The target is a bacterial protein-tyrosine-phosphatase, and the binder is a nanobody.

Target sequence: MTVSPASIRNILFICAGNICRSPMAEWQLKALLWENAITGMQVGSAGLIALPGNSASFNAVRVARENSISLEEHKARPITTELIDNADLVLIMESHQGHELITEHPQASEKILLLRHFARYGSRERGISDPYGRNLEAYRFCFEDIKECVESLYEWLLEANQS

Starting nanobody, numbered sequentially along the chain: QVKLEESGGGSVQTGGSLRLTCAASGRTFSISYMGWFRQAPGKEREFVSGINWKSGVTGYADSVKGRFTISRDNAKNTVDLQMNSLKPEDTAIYYCAALTWRTSGGKSSLELYWGQGTQVTVSS

A model of the two together, with the target as the first chain:
Amino acid sequence: MTVSPASIRNILFICAGNICRSPMAEWQLKALLWENAITGMQVGSAGLIALPGNSASFNAVRVARENSISLEEHKARPITTELIDNADLVLIMESHQGHELITEHPQASEKILLLRHFARYGSRERGISDPYGRNLEAYRFCFEDIKECVESLYEWLLEANQS
Amino acid sequence: QVKLEESGGGSVQTGGSLRLTCAASGRTFSISYMGWFRQAPGKEREFVSGINWKSGVTGYADSVKGRFTISRDNAKNTVDLQMNSLKPEDTAIYYCAALTWRTSGGKSSLELYWGQGTQVTVSS
């Protein structure tokens, strides 16, 4: 990893449609920052094939509410060069998303990581599967997988505060 | 830009109840979350409860779940914390906080505003 946690101020989560996985990650991290009174961070999400303005999927909203996370404000947006360039860390759900991003943005390769890079358990090389079109249980599993990764990411971001 | 005023603190015996109110003024339309933190003597400030301003989705620290209830009144720009079944370990200064998304030049950042705090004391 070539990116230092002390230098991270802008985090961008990427998935396909920006209606399930990436808004779940975005708002879980935002909740952690709020609950710990952390400021000075920008957190966002976007999608490789997002339709601008779409709400988060019904099941994503339901699962988030079960966990005290609000996705009702979320509006989907497509990835742009500006979003990539402004991000200090880009977190993708599946490896093929990284290949697509690096093809269009080769200078960003050093800041693109799988979100599961931060996983404490299980393989760090697998992606987070798209729950879209599946039942509520699939969304709950996806949400918990993301939660573990985001909690670990949050701890990593706080390394600069250990001194 | 956002000013917060707390009220409702005081002293109560174990098992008692108190209701805290926080009134927000200024640019309240930019508030994303509003809620309460507390700080006991010799301890770090900790999250107690929060509410998403627009959706009404609530969150609670584990230590207060089932005993505390947060609610909002968007028309009055207030947030209330109903504290029931109070324990001596709930003794602290309670701070209202508001989180806003500040946008400038296409960039958005988190900004926190704090009240001055109100003392809650729970005696045995």
């Amino acid at each position: 990893m070539t990116v230092s946690p002390a230098s991270i101020r802008n985090i961008l989560f990427i998935c396909a449609g920006n209606i399930c996985r990436s808004p779940m990650a975005e708002w879980q991290l935002k909740a952690l920052l709020w609950e710990n009174a952390i400021t000075g961070m920008q957190v966002g999400s976007a999608g490789l094939i997002a339709l601008p303005g779409n709400s988060a999927s019904f099941n994503a909203v339901r699962v988030a509410r079960e966990n005290s996370i609000s996705l009702e404000e979320h509006k989907a947006r497509p990835i742009t060069t500006e979003l990539i360039d402004n991000a200090d860390l880009v977190l993708i759900m599946e490896s093929h998303q990284g290949h697509e991003l690096i093809t269009e943005h080769p200078q960003a390769s050093e800041k693109i990581l799988l979100l599961r890079h931060f996983a404490r358990y299980g393989s760090r090389e697998r992606g987070i599967s798209d729950p879209y079109g599946r039942n509520l249980e699939a969304y709950r599993f996806c949400f918990e997988d993301i939660k573990e990764c985001v909690e670990s990411l949050y701890e990593w971001l706080l390394e600069a505060n250990q001194s | 830009q956002v000013k917060l005023e707390e009220s409702g603190g005081g002293s109560v015996q174990t098992g008692g109840s108190l209701r805290l109110t926080c009134a927000a003024s200024g640019r309240t339309f930019s508030i994303s979350y509003m809620g309460w933190f507390r700080q006991a003597p010799g301890k770090e400030r900790e999250f107690v409860s929060g509410i998403n301003w627009k959706s009404g989705v609530t969150g609670y620290a584990d230590s207060v779940k089932g005993r505390f209830t947060i609610s909002r009144d968007n028309a009055k720009n207030t947030v209330d914390l109903q504290m029931n079944s109070l324990k001596p370990e709930d003794t602290a200064i309670y701070y209202c906080a508001a989180l806003t998304w500040r946008t400038s030049g296409g960039k958005s950042s988190l900004e926190l505003y704090w009240g001055q705090g109100t003392q809650v004391t729970v005696s045995s």

Every structure here was predicted and every verdict of stronger or weaker binding was computed from such predictions; nothing was measured.

Trial 1 combined two mutations in CDR2, S55Y + V57P. The pair was expected to hurt binding badly. In the starting design, the binder's S55 hydrogen-bonded to the target's S70 and lay against E72, while V57 sat against the target's R65, S68 and S70. With both changed, the prediction no longer settled on a placement for the nanobody, so no new contacts could be read. One possible reason is that proline stiffens the backbone, which may not suit a loop lying this close to the target. The starting design remained the baseline.

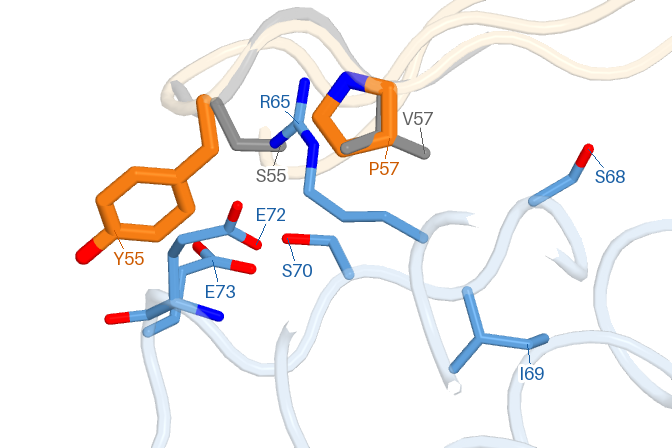
S55Y and V57P laid onto the earlier design's pose, near the target's R65, S68, I69, S70, E72 and E73. Each close-up shows one of several predicted models, with close polar atoms joined by dashes; the description keeps to bonds found in a majority of the models.

Trial 2 spread its changes over two loops: N52D in CDR2, with S109Y + L112T in CDR3. The triple mutant was expected to be a much weaker binder than the baseline. N52 had touched the target's S70 and hydrogen-bonded to E73, S109 had only grazed M41 and Q42, and L112 had rested against W34, A37 and T39. None of these contacts could be followed into the variant, whose docking was uncertain. Aspartate would bring a negative charge towards the acidic E73, a likely source of repulsion, though the other two mutations may have mattered as much. The baseline was unchanged.

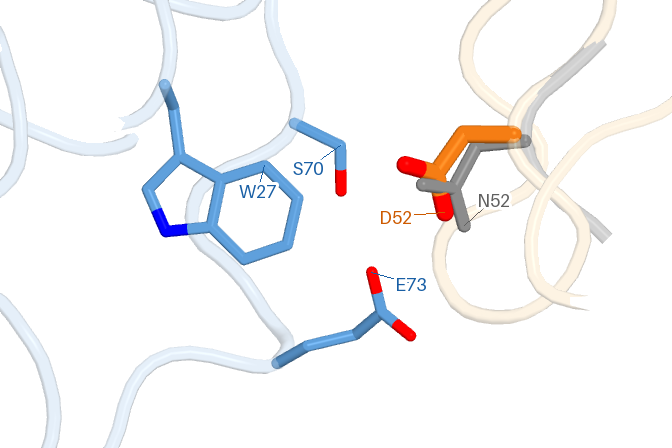
N52D laid onto the earlier design's pose, near the target's W27, S70 and E73.

Trial 3 stayed within CDR3 and joined W101F + K107G + L110F. It was expected to reduce affinity sharply. In the baseline, W101 lay along the target's K30, K107 contacted Q42 and N86, and L110 pressed on L33. No dependable pose emerged for the variant. Glycine has no side chain with which to replace the lysine's reach to Q42 and N86, which may be part of the explanation; the trial did not separate this from the two changes to phenylalanine. The starting design was kept.

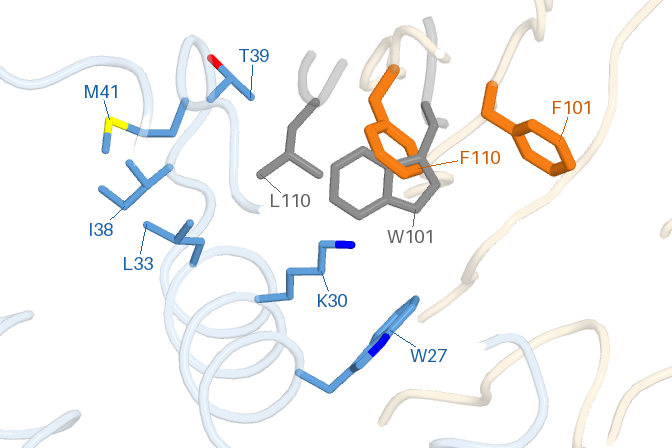
W101F and L110F laid onto the earlier design's pose, near the target's W27, K30, L33, I38, T39 and M41.

Trial 4 paired G35R in CDR1 with L110M in CDR3. Affinity was expected to fall a long way. G35 had come only just within reach of the target's W34, and L110 had again been the residue against L33. The variant's position on the target could not be predicted with confidence. Arginine puts a long, charged side chain where there had been none, so crowding beside W34 is a plausible cause, but methionine at 110 cannot be cleared. Neither mutation was carried forward.

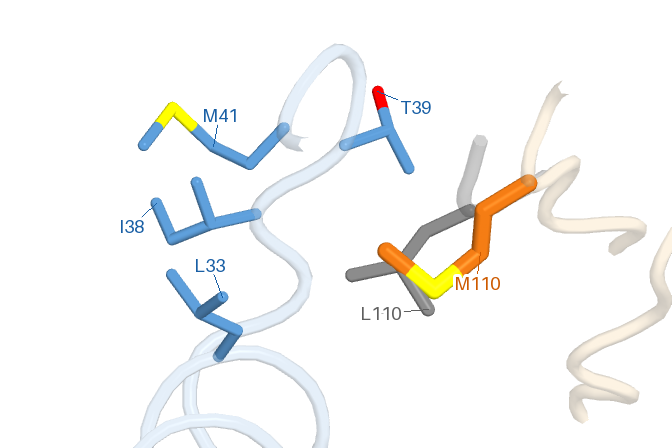
L110M laid onto the earlier design's pose, near the target's L33, I38, T39 and M41.

Trial 5 took one residue from each CDR: I31L, V57I and L112P. Together they were expected to make a far weaker binder. I31 had no lasting contact with the target, whereas V57 touched R65, S68 and S70, and L112 touched W34, A37 and T39. Once more the variant had no trustworthy pose. The rigid ring of proline at 112 may have disturbed CDR3, although the larger isoleucine at 57 was changed at the same time. The baseline stood.

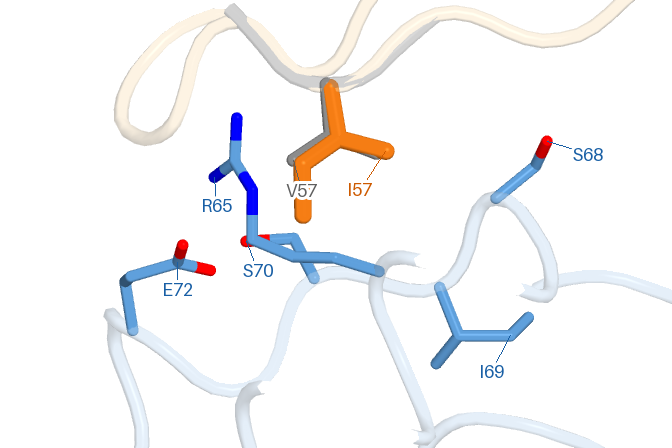
V57I laid onto the earlier design's pose, near the target's R65, S68, I69, S70 and E72.

Trial 6 tested S55D in CDR2 alongside S109A + L110A in CDR3. This combination, too, was expected to hurt strongly. The baseline serine at 55 had its hydrogen bond to the target's S70 and its contact with E72, S109 made light contact with M41 and Q42, and L110 covered L33. The model of the variant was too uncertain to show what replaced them. Alanine is much smaller than leucine and would probably leave L33 less well covered, while the new acid at 55 would sit near the target's own E72. The starting design was retained.

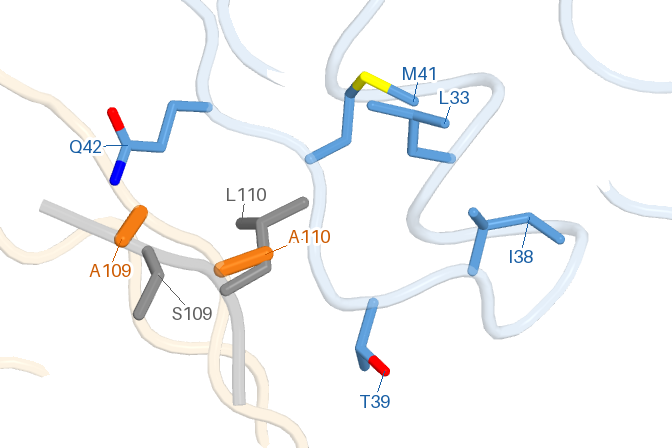
S109A and L110A, near the target's L33, I38, T39, M41 and Q42.

Trial 7 returned to CDR3 with L99R + W101Y + L110N. The outcome was a large expected loss of affinity. L99 had rested on the target's W34, W101 on K30 and L110 on L33. With all three replaced, no firm placement was predicted. Two of the mutations put a charged or polar group where a greasy side chain had met W34 or L33, a poor exchange in such surroundings, though the share of each is unknown. The baseline did not change.

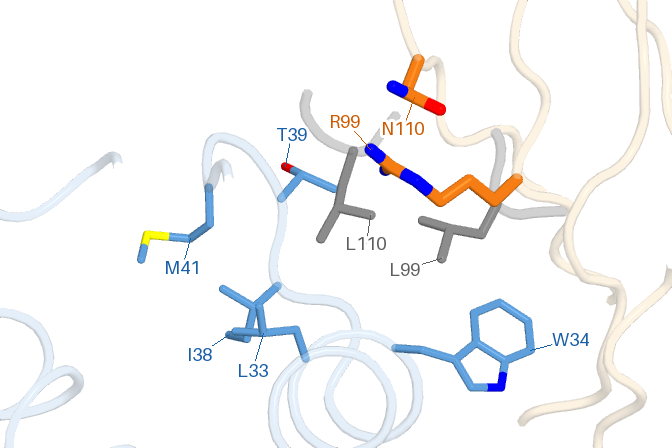
L99R and L110N laid onto the earlier design's pose, near the target's L33, W34, I38, T39 and M41.

Trial 8 combined S55L + G59E in CDR2 with S109G in CDR3. The result was expected to be a much weaker binder. S55 supplied the hydrogen bond to the target's S70, G59 lay at the edge of S68, and S109 skimmed M41 and Q42. The variant gave no pose worth interpreting. Leucine's side chain cannot form the hydrogen bond that serine's can, which may have contributed, but the glutamate at 59 and the glycine at 109 were present too. The starting design went on to the next trial.

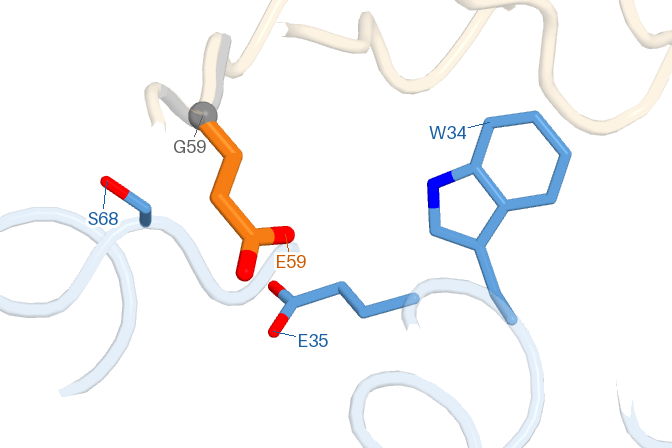
G59E laid onto the earlier design's pose, near the target's W34, E35 and S68.

Trial 9 changed two CDR3 residues, L99F + T103E. The double mutant was expected to be a stronger binder. L99 had touched only the target's W34; F99 was predicted to touch both L33 and W34. Position 103 had no steady contact before or after. Elsewhere, L110 gained a backbone-to-backbone hydrogen bond with the target's M41, while W101 lost its contact with K30. The broader aromatic ring at 99 probably suited this greasy patch, though a contribution from T103E cannot be excluded. L99F and T103E both entered the new baseline.

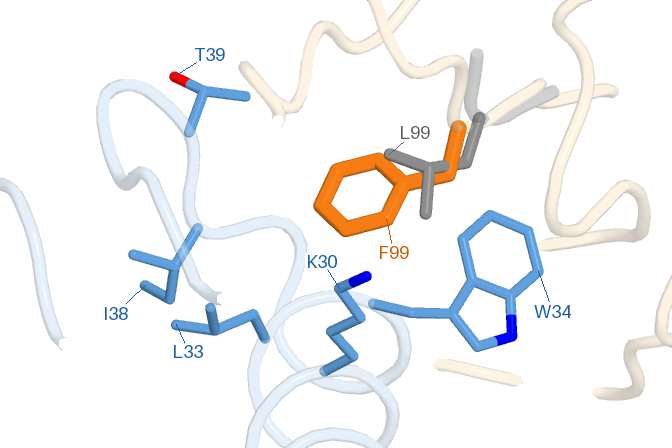
L99F, near the target's K30, L33, W34, I38 and T39.

Trial 10 added F29S in CDR1, K54R in CDR2 and K107F in CDR3. The set was expected to enhance affinity. Position 29 had no steady contact in either form. R54 kept the lysine's contact with the target's E73 and gained a salt bridge to it. K107 had met only Q42 and N86, whereas F107 was predicted to touch N10, I11, L12, Q42, V43, N86 and A87. W101 regained K30, the backbone of G105 hydrogen-bonded to N86, and S108 hydrogen-bonded to K30. In exchange, F37 lost A37, A97 lost W34 and F99 lost L33. The greasy ring at 107 probably suited its largely nonpolar new neighbors, but the gain belongs to the set. All three mutations joined the baseline.

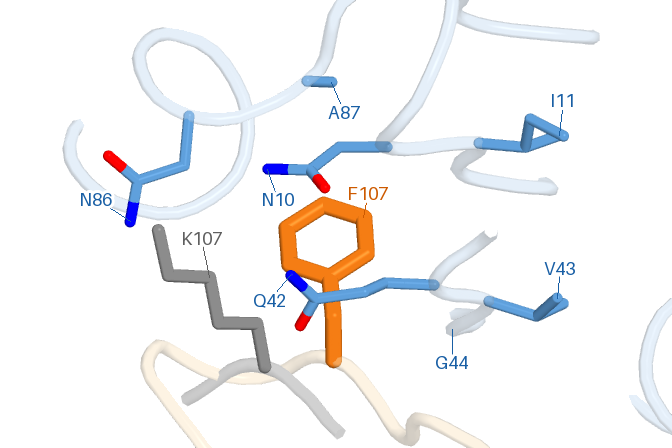
K107F, near the target's N10, I11, Q42, V43, G44, N86 and A87.

Trial 11 tried Y33F in CDR1 with S104T + F107M in CDR3. The combination was expected to weaken binding. F33 still lay against the target's W34, and T104 touched Q42 as lightly as serine had. M107 kept N10, I11, L12, Q42 and V43 and added G44, but lost N86 and A87. The backbone hydrogen bond from G105 to N86 also went, as did S109's contact with Q42. Methionine lacks the flat aromatic ring of phenylalanine and may have filled this site less well. The trial 10 design remained the baseline.

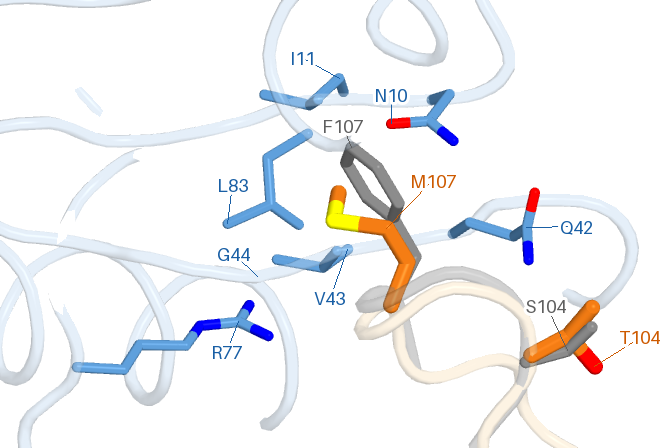
S104T and F107M, near the target's N10, I11, Q42, V43, G44, R77 and L83.

Trial 12 brought together S55L + V57I in CDR2 and S108K in CDR3. It was expected to reduce affinity greatly. L55 lost the hydrogen bond to the target's S70 and only brushed R65, S70 and E72; I57 kept R65 and S68 but not S70. K108 kept its backbone-to-backbone hydrogen bond with V43, yet replaced the serine's hydrogen bond to K30 with a second positive charge beside it. N52 also lost S70, and L110 lost W34. Repulsion between the two lysines is a likely factor, alongside the CDR2 losses. The baseline stayed as it was.

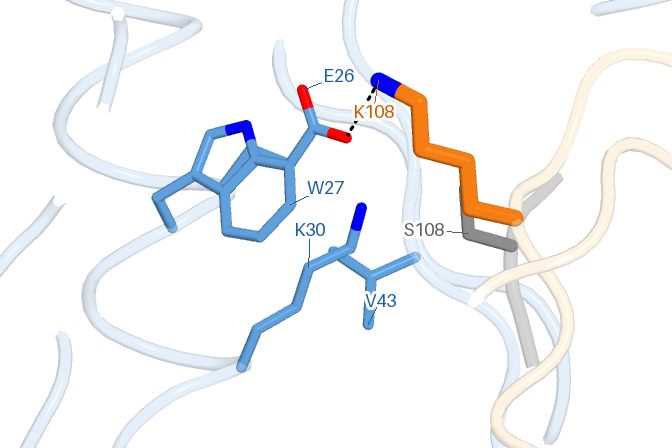
S108K, near the target's E26, W27, K30 and V43.

Trial 13 held two modest changes, I31L in CDR1 and S104A in CDR3. Affinity was expected to stay about the same. Position 31 had no steady target contact with either residue. S104 had merely grazed the target's Q42, and A104 lost even that. With so little at stake in either place, a flat result is unsurprising. Neither mutation was carried forward.

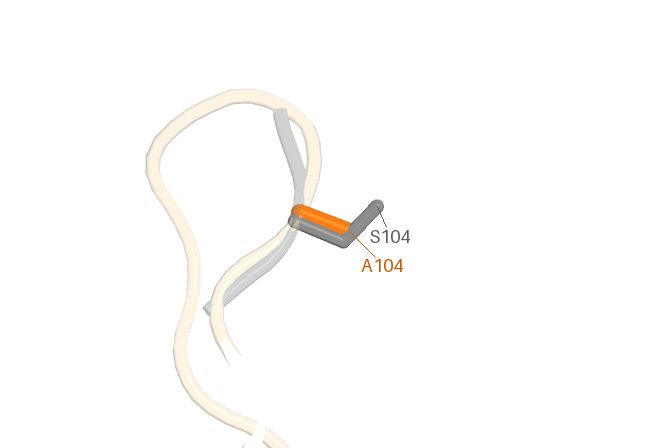
S104A, with no target residue close enough to be drawn.

Trial 14 placed T58I in CDR2 and G105M + G106S in CDR3. The triple mutant was expected to be a far weaker binder. The backbone of residue 58 still hydrogen-bonded to the target's S68, and that of residue 106 to R77, with S106 also touching L83. M105, however, exchanged its backbone hydrogen bond to N86 for contact with E82. F107 lost I11, S109 lost Q42 and L110 lost W34, while F37, A97 and F99 regained A37, W34 and L33 respectively. Side chains added at two neighboring glycines may have shifted this stretch of CDR3, though the mixed contacts do not fully account for so large a drop. The baseline held.

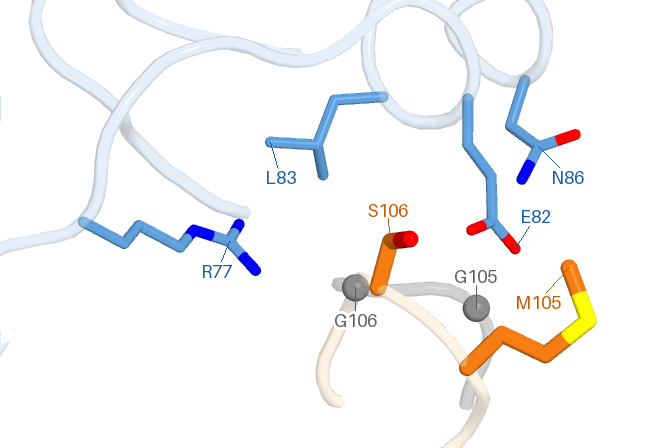
G105M and G106S, near the target's R77, E82, L83 and N86.

Trial 15 combined Y33I in CDR1 with R102K + L112V in CDR3. Together they were expected to help. I33 kept the contact with the target's W34, and position 102 had no steady contact as either arginine or lysine. V112 gave up the leucine's contact with A37 and just reached T39. Elsewhere, V57 gained I69 and F99 gained A37, while W101 lost W27. These small exchanges do not clearly explain the improvement, and no single mutation can be credited with it. All three were adopted.

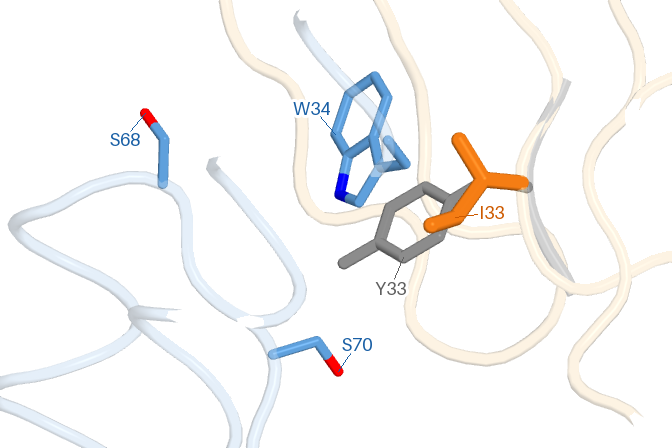
Y33I, near the target's W34, S68 and S70.

The trial 15 design was the best overall, and was expected to be a far stronger binder than the start. It carried F29S, Y33I, K54R, L99F, R102K, T103E, K107F and L112V.

Final nanobody sequence: QVKLEESGGGSVQTGGSLRLTCAASGRTSSISIMGWFRQAPGKEREFVSGINWRSGVTGYADSVKGRFTISRDNAKNTVDLQMNSLKPEDTAIYYCAAFTWKESGGFSSLEVYWGQGTQVTVSS

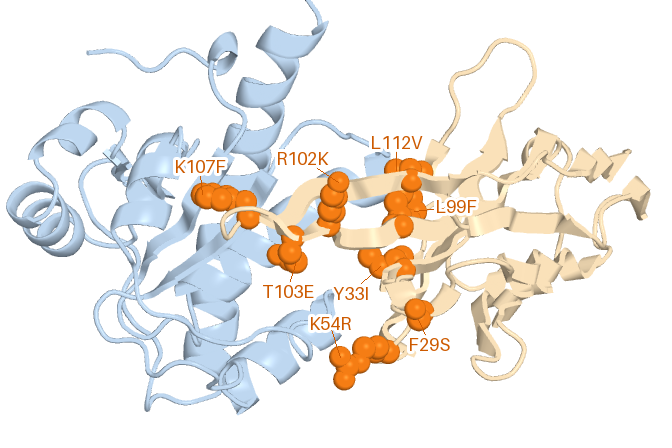
The whole final complex, with the target in pale blue, the binder in pale orange and the side chains that differ from the start as orange spheres.

For this target, the predictions favored a nanobody with a greasy CDR3 and a compact, hydrogen-bonding CDR2. Because every trial changed at least two residues, these lessons describe tendencies, not proven effects of single mutations.

In CDR3, position 107 carried the widest set of contacts. Phenylalanine there reached the target's N10, I11, L12, Q42, V43, N86 and A87; the sets containing glycine or methionine did worse. Position 99 favored phenylalanine against W34, and arginine appeared only in a failed set. Leucine at 110 met L33, W34 and A37, and every set replacing it, with phenylalanine, methionine, alanine or asparagine, was predicted to be much weaker. Tryptophan at 101, beside K30 and L33, is also best kept, since the sets with phenylalanine or tyrosine fell far behind.

Between these anchors, small residues seemed to serve best. G105 and G106 hydrogen-bonded through their backbones to N86 and R77, and S108 bonded to K30, where an added positive charge is best avoided. Position 112 tolerated valine within an improved set, while threonine and proline appeared only in poor ones.

In CDR2, S55 and V57 are the safer choices against S70 and its neighbors R65, S68 and I69: every set that changed either one was expected to bind much more weakly. An acid at 52 or 55 would also face the target's E72 and E73. Arginine at 54 could pair with E73, but that salt bridge was not among the final design's listed contacts, so its value is uncertain. In CDR1, position 33 needs a nonpolar surface against W34, which isoleucine supplied in the best design.